Substitution analysis of a nanobody against a Treponema DUF3887 domain-containing protein

The target is a DUF3887 domain-containing protein from Treponema.

Target sequence: MKPLKIFFLFVSFVLLWSCKPKETSETFHIPFLKEKAEEIIFMINDKDWEGIRNLSTEEFKKNLDEEFINVNTKIFFEPAGKYLYTKEAYFLETKDKNSGEVIGVVIVKVGYENKTLCYTFNFAKDTKLIGFFLK

Starting nanobody sequence, numbered sequentially along the chain: EVQLVESGGGLVQAGGSLRLSCAASGFTDSIILMDWYRQAPGKQRVVVASITDDGATAYSNSVKGRFTISRDNAKNTVYLQMNSLKPEDTAVYYCAATTVAGEFGLPRRYWGQGTQVTVSS

Structure prediction before any mutation:
Amino acid sequence: MKPLKIFFLFVSFVLLWSCKPKETSETFHIPFLKEKAEEIIFMINDKDWEGIRNLSTEEFKKNLDEEFINVNTKIFFEPAGKYLYTKEAYFLETKDKNSGEVIGVVIVKVGYENKTLCYTFNFAKDTKLIGFFLK
Amino acid sequence: EVQLVESGGGLVQAGGSLRLSCAASGFTDSIILMDWYRQAPGKQRVVVASITDDGATAYSNSVKGRFTISRDNAKNTVYLQMNSLKPEDTAVYYCAATTVAGEFGLPRRYWGQGTQVTVSS
Repeated sequence: MKPLKIFFLFVSFVLLWSCKPKETSETFHIPFLKEKAEEIIFMINDKDWEGIRNLSTEEFKKNLDEEFINVNTKIFFEPAGKYLYTKEAYFLETKDKNSGEVIGVVIVKVGYENKTLCYTFNFAKDTKLIGFFLK
Repeated sequence: EVQLVESGGGLVQAGGSLRLSCAASGFTDSIILMDWYRQAPGKQRVVVASITDDGATAYSNSVKGRFTISRDNAKNTVYLQMNSLKPEDTAVYYCAATTVAGEFGLPRRYWGQGTQVTVSS
């Protein structure tokens, strides 16, 4: 085991109050994943669910069906209203506790007319989308 | 051990009502979403109602206005009130829960065993 970097989750908490820590990863190209997350948000706004499936693992692709899309639209996207802007994006690494795989996590706050939605995107090592959720 | 246990299914005549319950136990991760799915004979399992941990709800078009999803946070239980039942509502109804480990972990879905609902004409 040779960790070249220490992921600074604790330091990130402290520095969010004073300044942002530098995000680093041995496994992921962070700017690329952040750009991918923004691309997915544009696809959501354009209702381009096939584009999102093409960025996803075969397993997650199966979860992006018509009923999933309808439920998320009614719970999150319709109440939020018109897209205004992307506020901020954060990166961290975690391990999936069931598979042990390293996951790249991009958290994006997005401003809409009526509320802010917080997207959490999970990426595999090959940069495919393996899951996401909103708050 | 995580568990989702459905109850309240049965036989009812068209126009009748049933209330399904789903009790969640053993979860250590945060449950961010609970759903009711149904699977009619020979068909794929589809979602009919959903509720988030903060109480936002959504329904499929086939049940909207007839079914109501609700939750009791103290009992960690979700309910499906099914009114104006039709023969096409005949299906096995499954409870599902989506969890997130910590704040940012990968979402995972868990399923109950299902409860049969049969609506006779």

Nothing here is measured; all structures and effects on binding are computed predictions.

(1) The predicted interaction between the target and the V100→L + F104→L variant is essentially unaffected. In the binder's CDR3 loop, position 100 trades target F133 for K135, while the smaller side chain at 104 keeps target L92 but loses I107 and T120. Gains elsewhere, including binder Q44 against target K62, may offset losses such as the salt bridge from binder D29 to target K97. The starting design remains the parent, the best design so far.

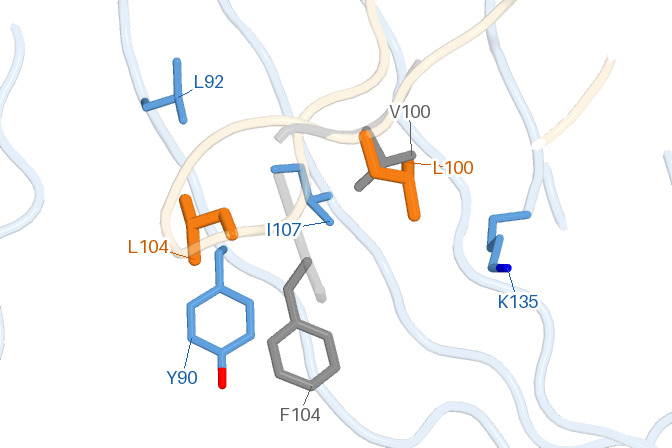
V100→L + F104→L near target Y90, L92, I107 and K135, with the parent overlaid on the new pose, old side chains in gray, new ones in orange and target residues in blue. Throughout, dashed lines are the polar contacts of just the one model drawn; a bond that most other predictions lack is treated as absent in the text.

(2) Once F104→R is in the sequence, affinity is expected to be far lower. Binder F104 lies against target L92, I107 and T120, whereas the arginine candidate cannot be placed reliably on the target. A charged group probably suits this largely nonpolar patch poorly.

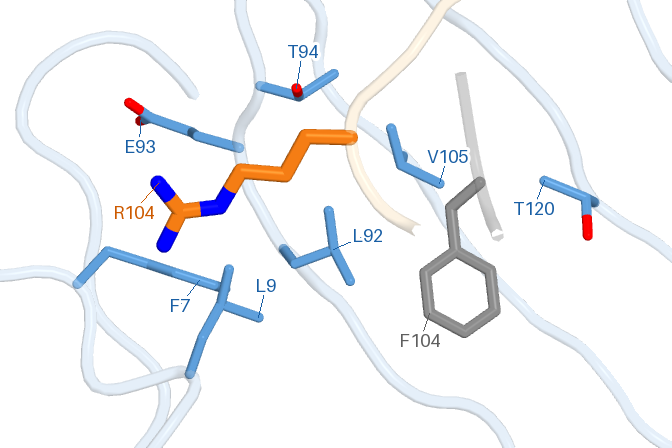
F104→R, overlaid on the parent's pose, near target L92, T94, V105 and T120.

(3) The likely effect of D29→Q + E103→T is that modelled binding gets much weaker. In the parent, D29 of CDR1 forms the salt bridge to target K97, and E103 of CDR3 only grazes target F133. With both negative charges removed, no dependable complex emerges. Loss of the salt bridge is an incomplete explanation, since candidate 1 loses it without a net penalty.

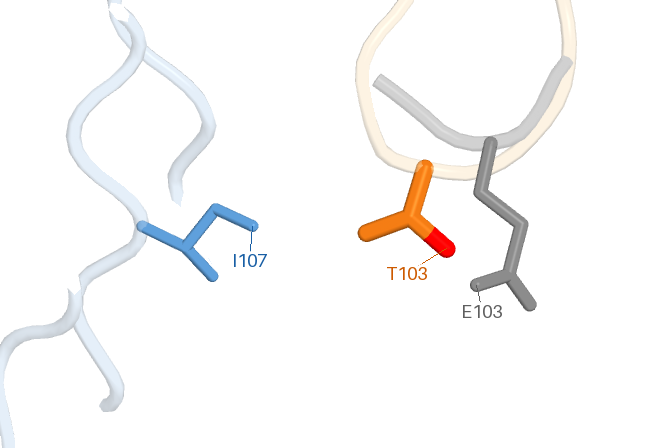
E103→T beside target I107.

(4) For the I32→W + L106→M variant, the computed strength of binding grows. In CDR1, I32 contacts target F133, whereas the broad tryptophan ring spans target F76, L134 and K135. In CDR3, position 106 leaves target I103, N122 and I130 for the strand residues T94 and V105, a surface that flexible methionine may fit well. The pose shifts: binder Q44 and S50 meet target K62 and I75, respectively, and binder Y59 gains a backbone hydrogen bond to target N70, while the salt bridge to target K97 disappears. Neither substitution can be credited alone, and both pass into the new parent.

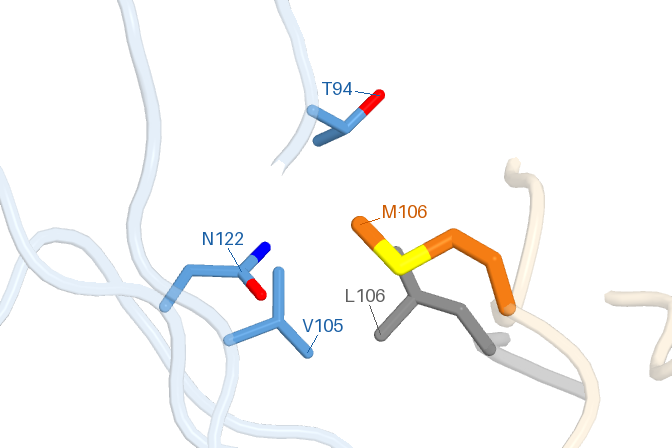
L106→M near target T94, V105 and N122, with the previous parent overlaid on the new pose.

(5) The predicted interaction with the A58→V + M106→L variant suffers greatly. In the parent, A58 of CDR2 sits against the target helix at V71 and I75, and M106 against target T94 and V105. The candidate has no well-defined binding mode. Valine may crowd the helix, or branched leucine may fit the shifted pose less well than methionine; the two effects cannot be separated.

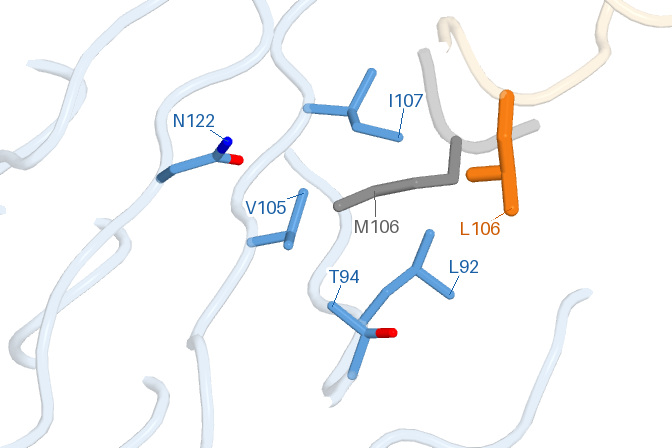
M106→L, overlaid on the parent's pose, near target L92, T94, V105 and I107.

(6) With T52→V + P107→I in the sequence, predicted affinity is far lower. Valine preserves the contact that T52 of CDR2 makes with target I75. In CDR3, P107 rests on target T120 and F133; isoleucine keeps F133, adds F132 and N122, and forms a backbone hydrogen bond to N122. The pose shifts, and binder Q44, S50 and Y59 lose their contacts with target K62, I75 and N70. The proline ring may hold CDR3 in a shape that lets the binder engage strands and helices together.

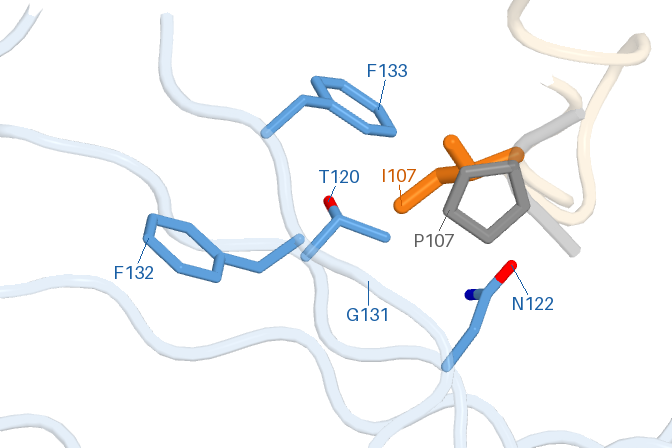
P107→I near target T120, N122, F132 and F133, with the parent overlaid on the new pose.

(7) The expected effect of W32→V + F104→Y is weaker binding. Binder V32 only brushes target K135, giving up the tryptophan's packing against F76 and L134. Binder position 104 keeps target Y90 and exchanges K109 for K20, and binder V100 settles against target K135. The much smaller side chain at 32 is the plausible cause, although this pair does not isolate it.

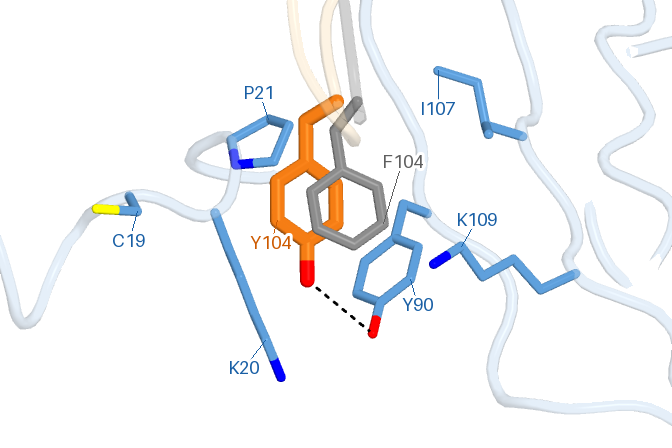
F104→Y near target K20, Y90 and K109.

(8) For the Y59→R + P107→S variant, the modelled strength of binding shrinks. The backbone hydrogen bond at CDR2 position 59 moves from target N70 to K74. Binder S107 forms a backbone hydrogen bond to target N122 in place of the proline's packing against T120 and F133. As the pose shifts, binder S50, N61 and T98 lose contacts with target I75, E67 and F133, respectively. The new polar contacts apparently do not repay these losses.

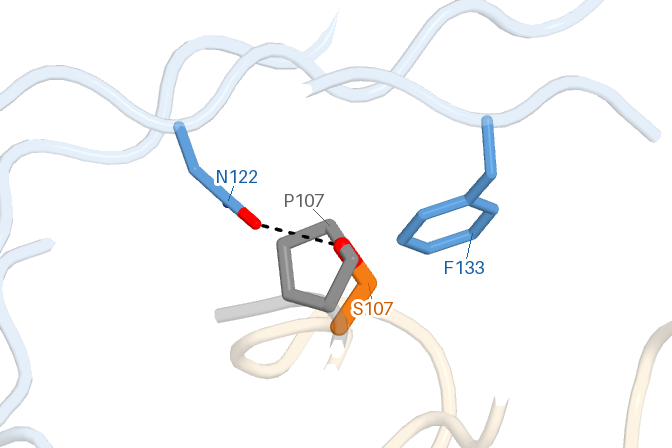
P107→S near target N122 and F133, with the parent overlaid on the new pose.

(9) The computed interaction with the V100→A + P107→S variant suffers severely. In the parent, V100 makes only marginal contact with target K135, while P107 lies on target T120 and F133. No credible bound arrangement is found for the candidate. Both substitutions remove nonpolar surface from CDR3, and the decline shared with candidates 6 and 8 points tentatively to the proline.

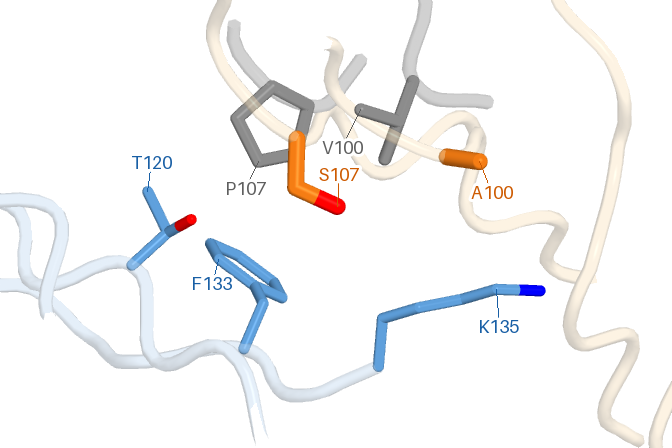
V100→A + P107→S near target T120, F133 and K135.

(10) Once W32→I + E103→G is introduced, affinity is predicted to be much lower. The binder loses both the ring that covers target F76, L134 and K135 and the glutamate that, in this parent, forms a salt bridge with target K109. Glycine may also loosen CDR3. The candidate's placement is too uncertain to assign new contacts.

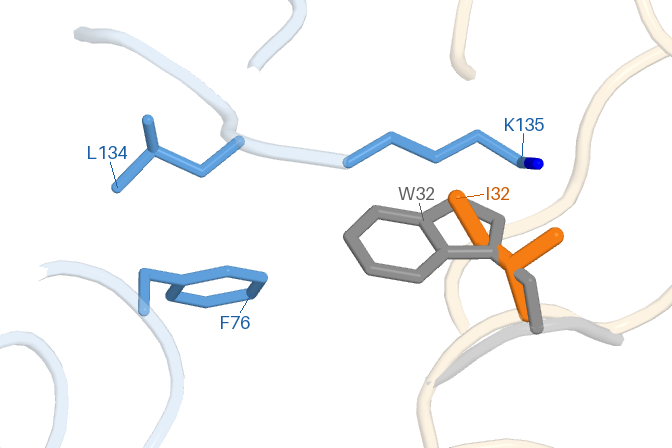
W32→I, overlaid on the parent's pose, near target F76, L134 and K135.

(11) The likely effect of W32→I + E103→P is that computed binding gets far weaker. The same ring and charge are removed, and again no reliable complex forms. Flexible glycine and rigid proline fare alike at binder position 103, suggesting that the missing tryptophan, the missing salt bridge or both matter more than loop flexibility.

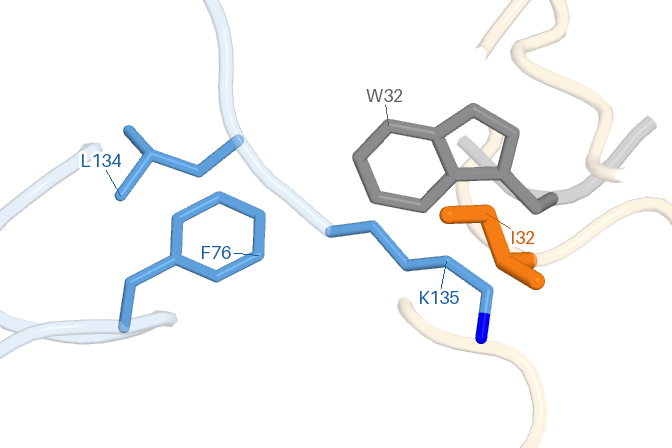
W32→I beside target F76, L134 and K135.

(12) For the A58→V + P107→S variant, the predicted strength of binding shrinks sharply. The binder gains bulk where alanine meets target V71 and I75 and loses the proline facing target T120 and F133; its position on the target is left unresolved. Each substitution also occurs in an earlier unfavorable pair, so either could be responsible.

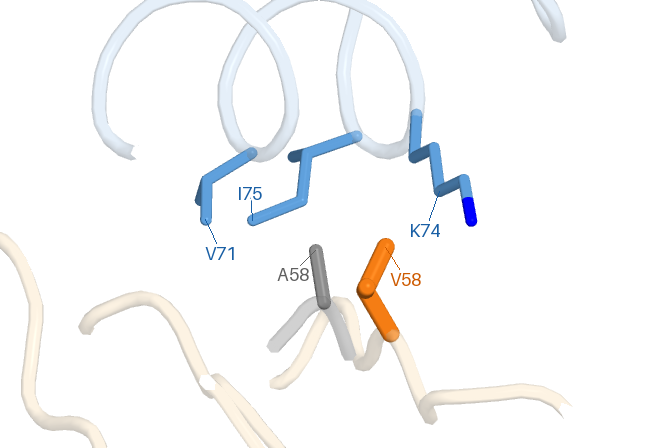
A58→V near target V71, K74 and I75.

(13) The modelled interaction with the R109→Y variant suffers heavily. Binder R109, in CDR3, lies against target F133, and this substitution alone leaves no convincing docked structure. Arginine's long, flexible, cationic side chain may suit that aromatic neighbor better than a rigid tyrosine does, but this contact hardly explains the size of the loss.

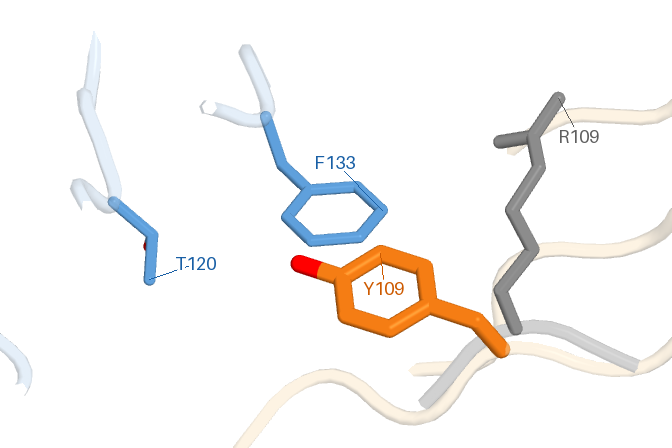
R109→Y, overlaid on the parent's pose, near target T120 and F133.

(14) Once F104→Y is in the sequence by itself, affinity is expected to be higher. Binder F104 contacts target Y90 and K109; tyrosine retains Y90 and reaches target C19, K20 and P21 instead of K109. The wider contact of the hydroxyl-bearing ring seems to outweigh a new approach of like charges, binder E103 and target E88. This result also implicates W32→V in the decline of candidate 7. The F104→Y variant becomes the parent.

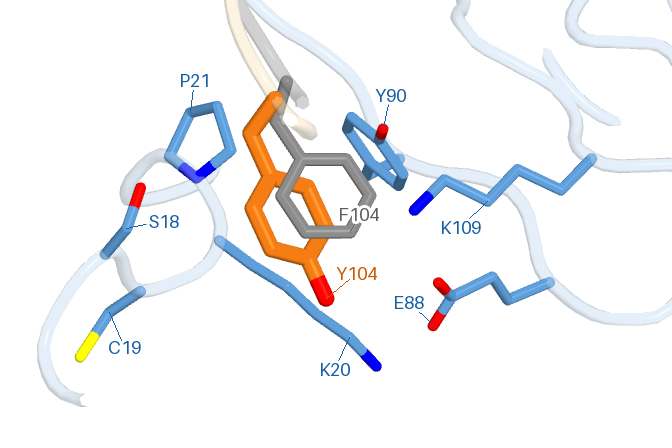
F104→Y near target C19, K20, P21, E88, Y90 and K109.

(15) The predicted effect of Y59→G + Y104→L is that binding gets stronger. Binder L104 gives up the tyrosine's contacts and only skims target L92 and I107. At binder position 59, the backbone hydrogen bond switches from target N70 to K74. In the framework, V46 gains target E67, and N61 exchanges its backbone hydrogen bond to E67 for hydrogen bonding with target N70, while A58 of CDR2 loses target V71. Glycine may let this segment settle better along the helix, although its contribution is not isolated. Both substitutions are carried forward.

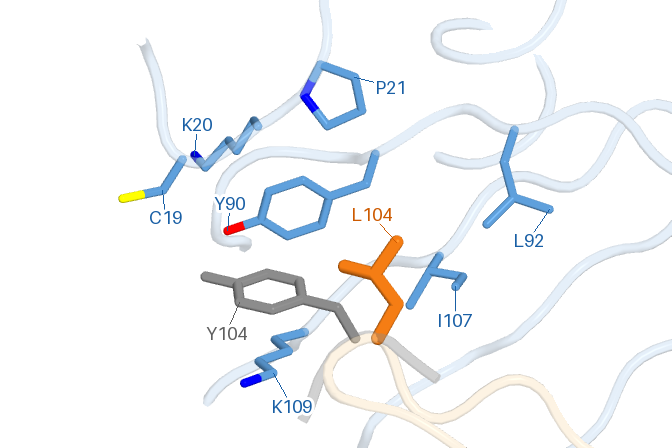
Y104→L near target K20, P21, Y90, L92 and I107.

(16) For the A58→L + M106→T variant, the computed strength of binding falls steeply. In the parent, A58 adjoins target K74 and I75, and M106 covers target L92, T94 and V105. The candidate yields no trustworthy pose. Leucine may be too large for the helix face and threonine too short and polar for the strand patch.

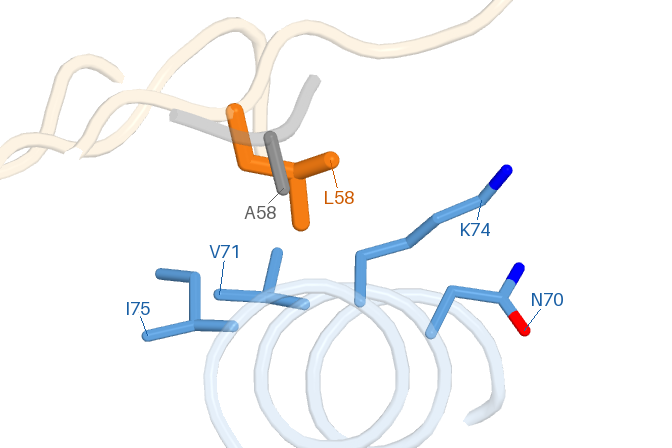
A58→L near target N70, V71, K74 and I75.

(17) The predicted interaction with the L104→K variant is about the same, and the parent is retained. Binder K104 lies against target Y90, replacing the leucine's glancing contacts with L92 and I107. The contrast with arginine in candidate 2 probably reflects context: position 104 sits on a nonpolar patch in the starting pose but appears peripheral here, where a charge is easier to accommodate.

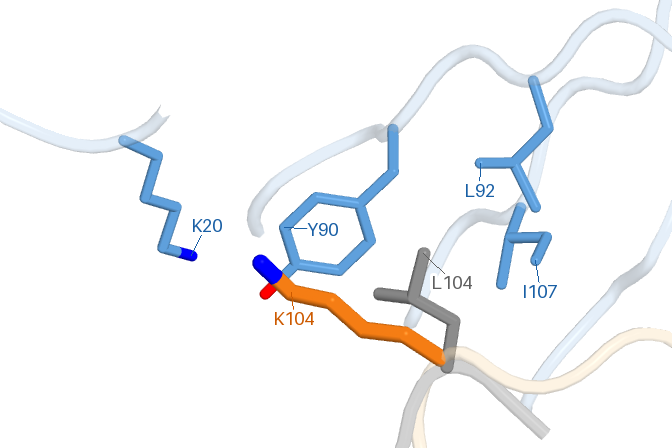
L104→K near target K20, Y90, L92 and I107.

(18) With M106→Y + P107→T in place, modelled affinity is far lower. Binder Y106 keeps target L92 and gains I107 but leaves T94 and V105. Binder T107 holds target F133 without T120, and binder T98 loses F133. A bulky ring and the removal of proline may together disturb the fit of CDR3 on the strands.

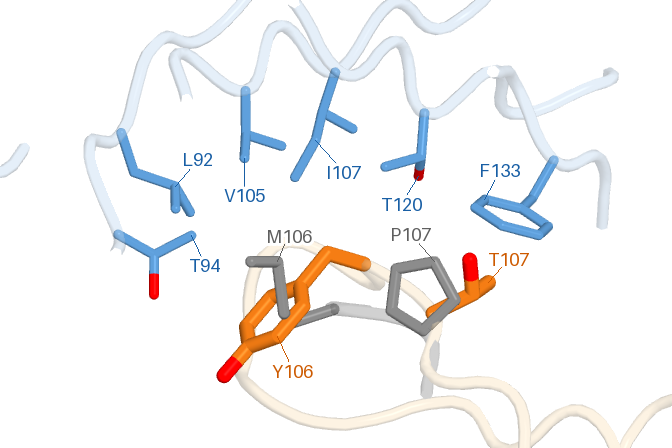
M106→Y + P107→T near target L92, T94, V105, I107, T120 and F133.

The best design overall is candidate 15, which carries I32→W + Y59→G + F104→L + L106→M and is predicted to bind far better than the starting nanobody, with a confidently modelled interface.

Final sequence: EVQLVESGGGLVQAGGSLRLSCAASGFTDSIWLMDWYRQAPGKQRVVVASITDDGATAGSNSVKGRFTISRDNAKNTVYLQMNSLKPEDTAVYYCAATTVAGELGMPRRYWGQGTQVTVSS

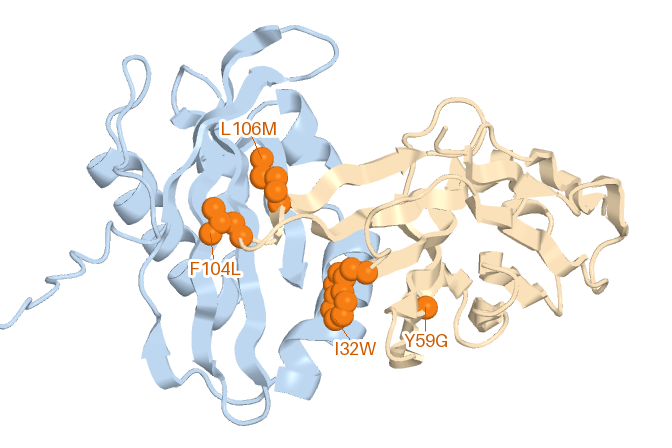
The final complex, with the target in pale blue, the binder in pale orange and side chains that differ from the start as orange spheres.

The predictions favor a binder that engages the target's strands and helices together. On the strand side, they favor a large aromatic at binder position 32, where tryptophan covers target F76 and K135 and hydrogen-bonds to the L134 backbone. They also favor flexible, nonpolar methionine at 106, against target L92, T94 and V105, and proline at 107, against target T120 and F133. Binder T98 and V100 add packing against target F133 and K135.

On the helical side, small binder residues are favored at 58 and 59: alanine against target K74 and I75, and glycine with a backbone hydrogen bond to K74. Binder V46, V47, T52 and S60 line the face formed by target E67, V71 and I75. Polar framework residues supply hydrogen bonds, from Q44 to target K62 and D65 and from N61 to target N70 and K74.

Binder position 104 is more permissive, with tyrosine, leucine or lysine acceptable depending on the parent, though arginine is disfavored in the starting pose. The predictions also argue against tyrosine at binder position 109, and against shrinking W32, enlarging A58, or replacing E103, M106 or P107. Apart from the two single substitutions at 104 and 109, these cautions rest on paired changes, so individual contributions remain inferences.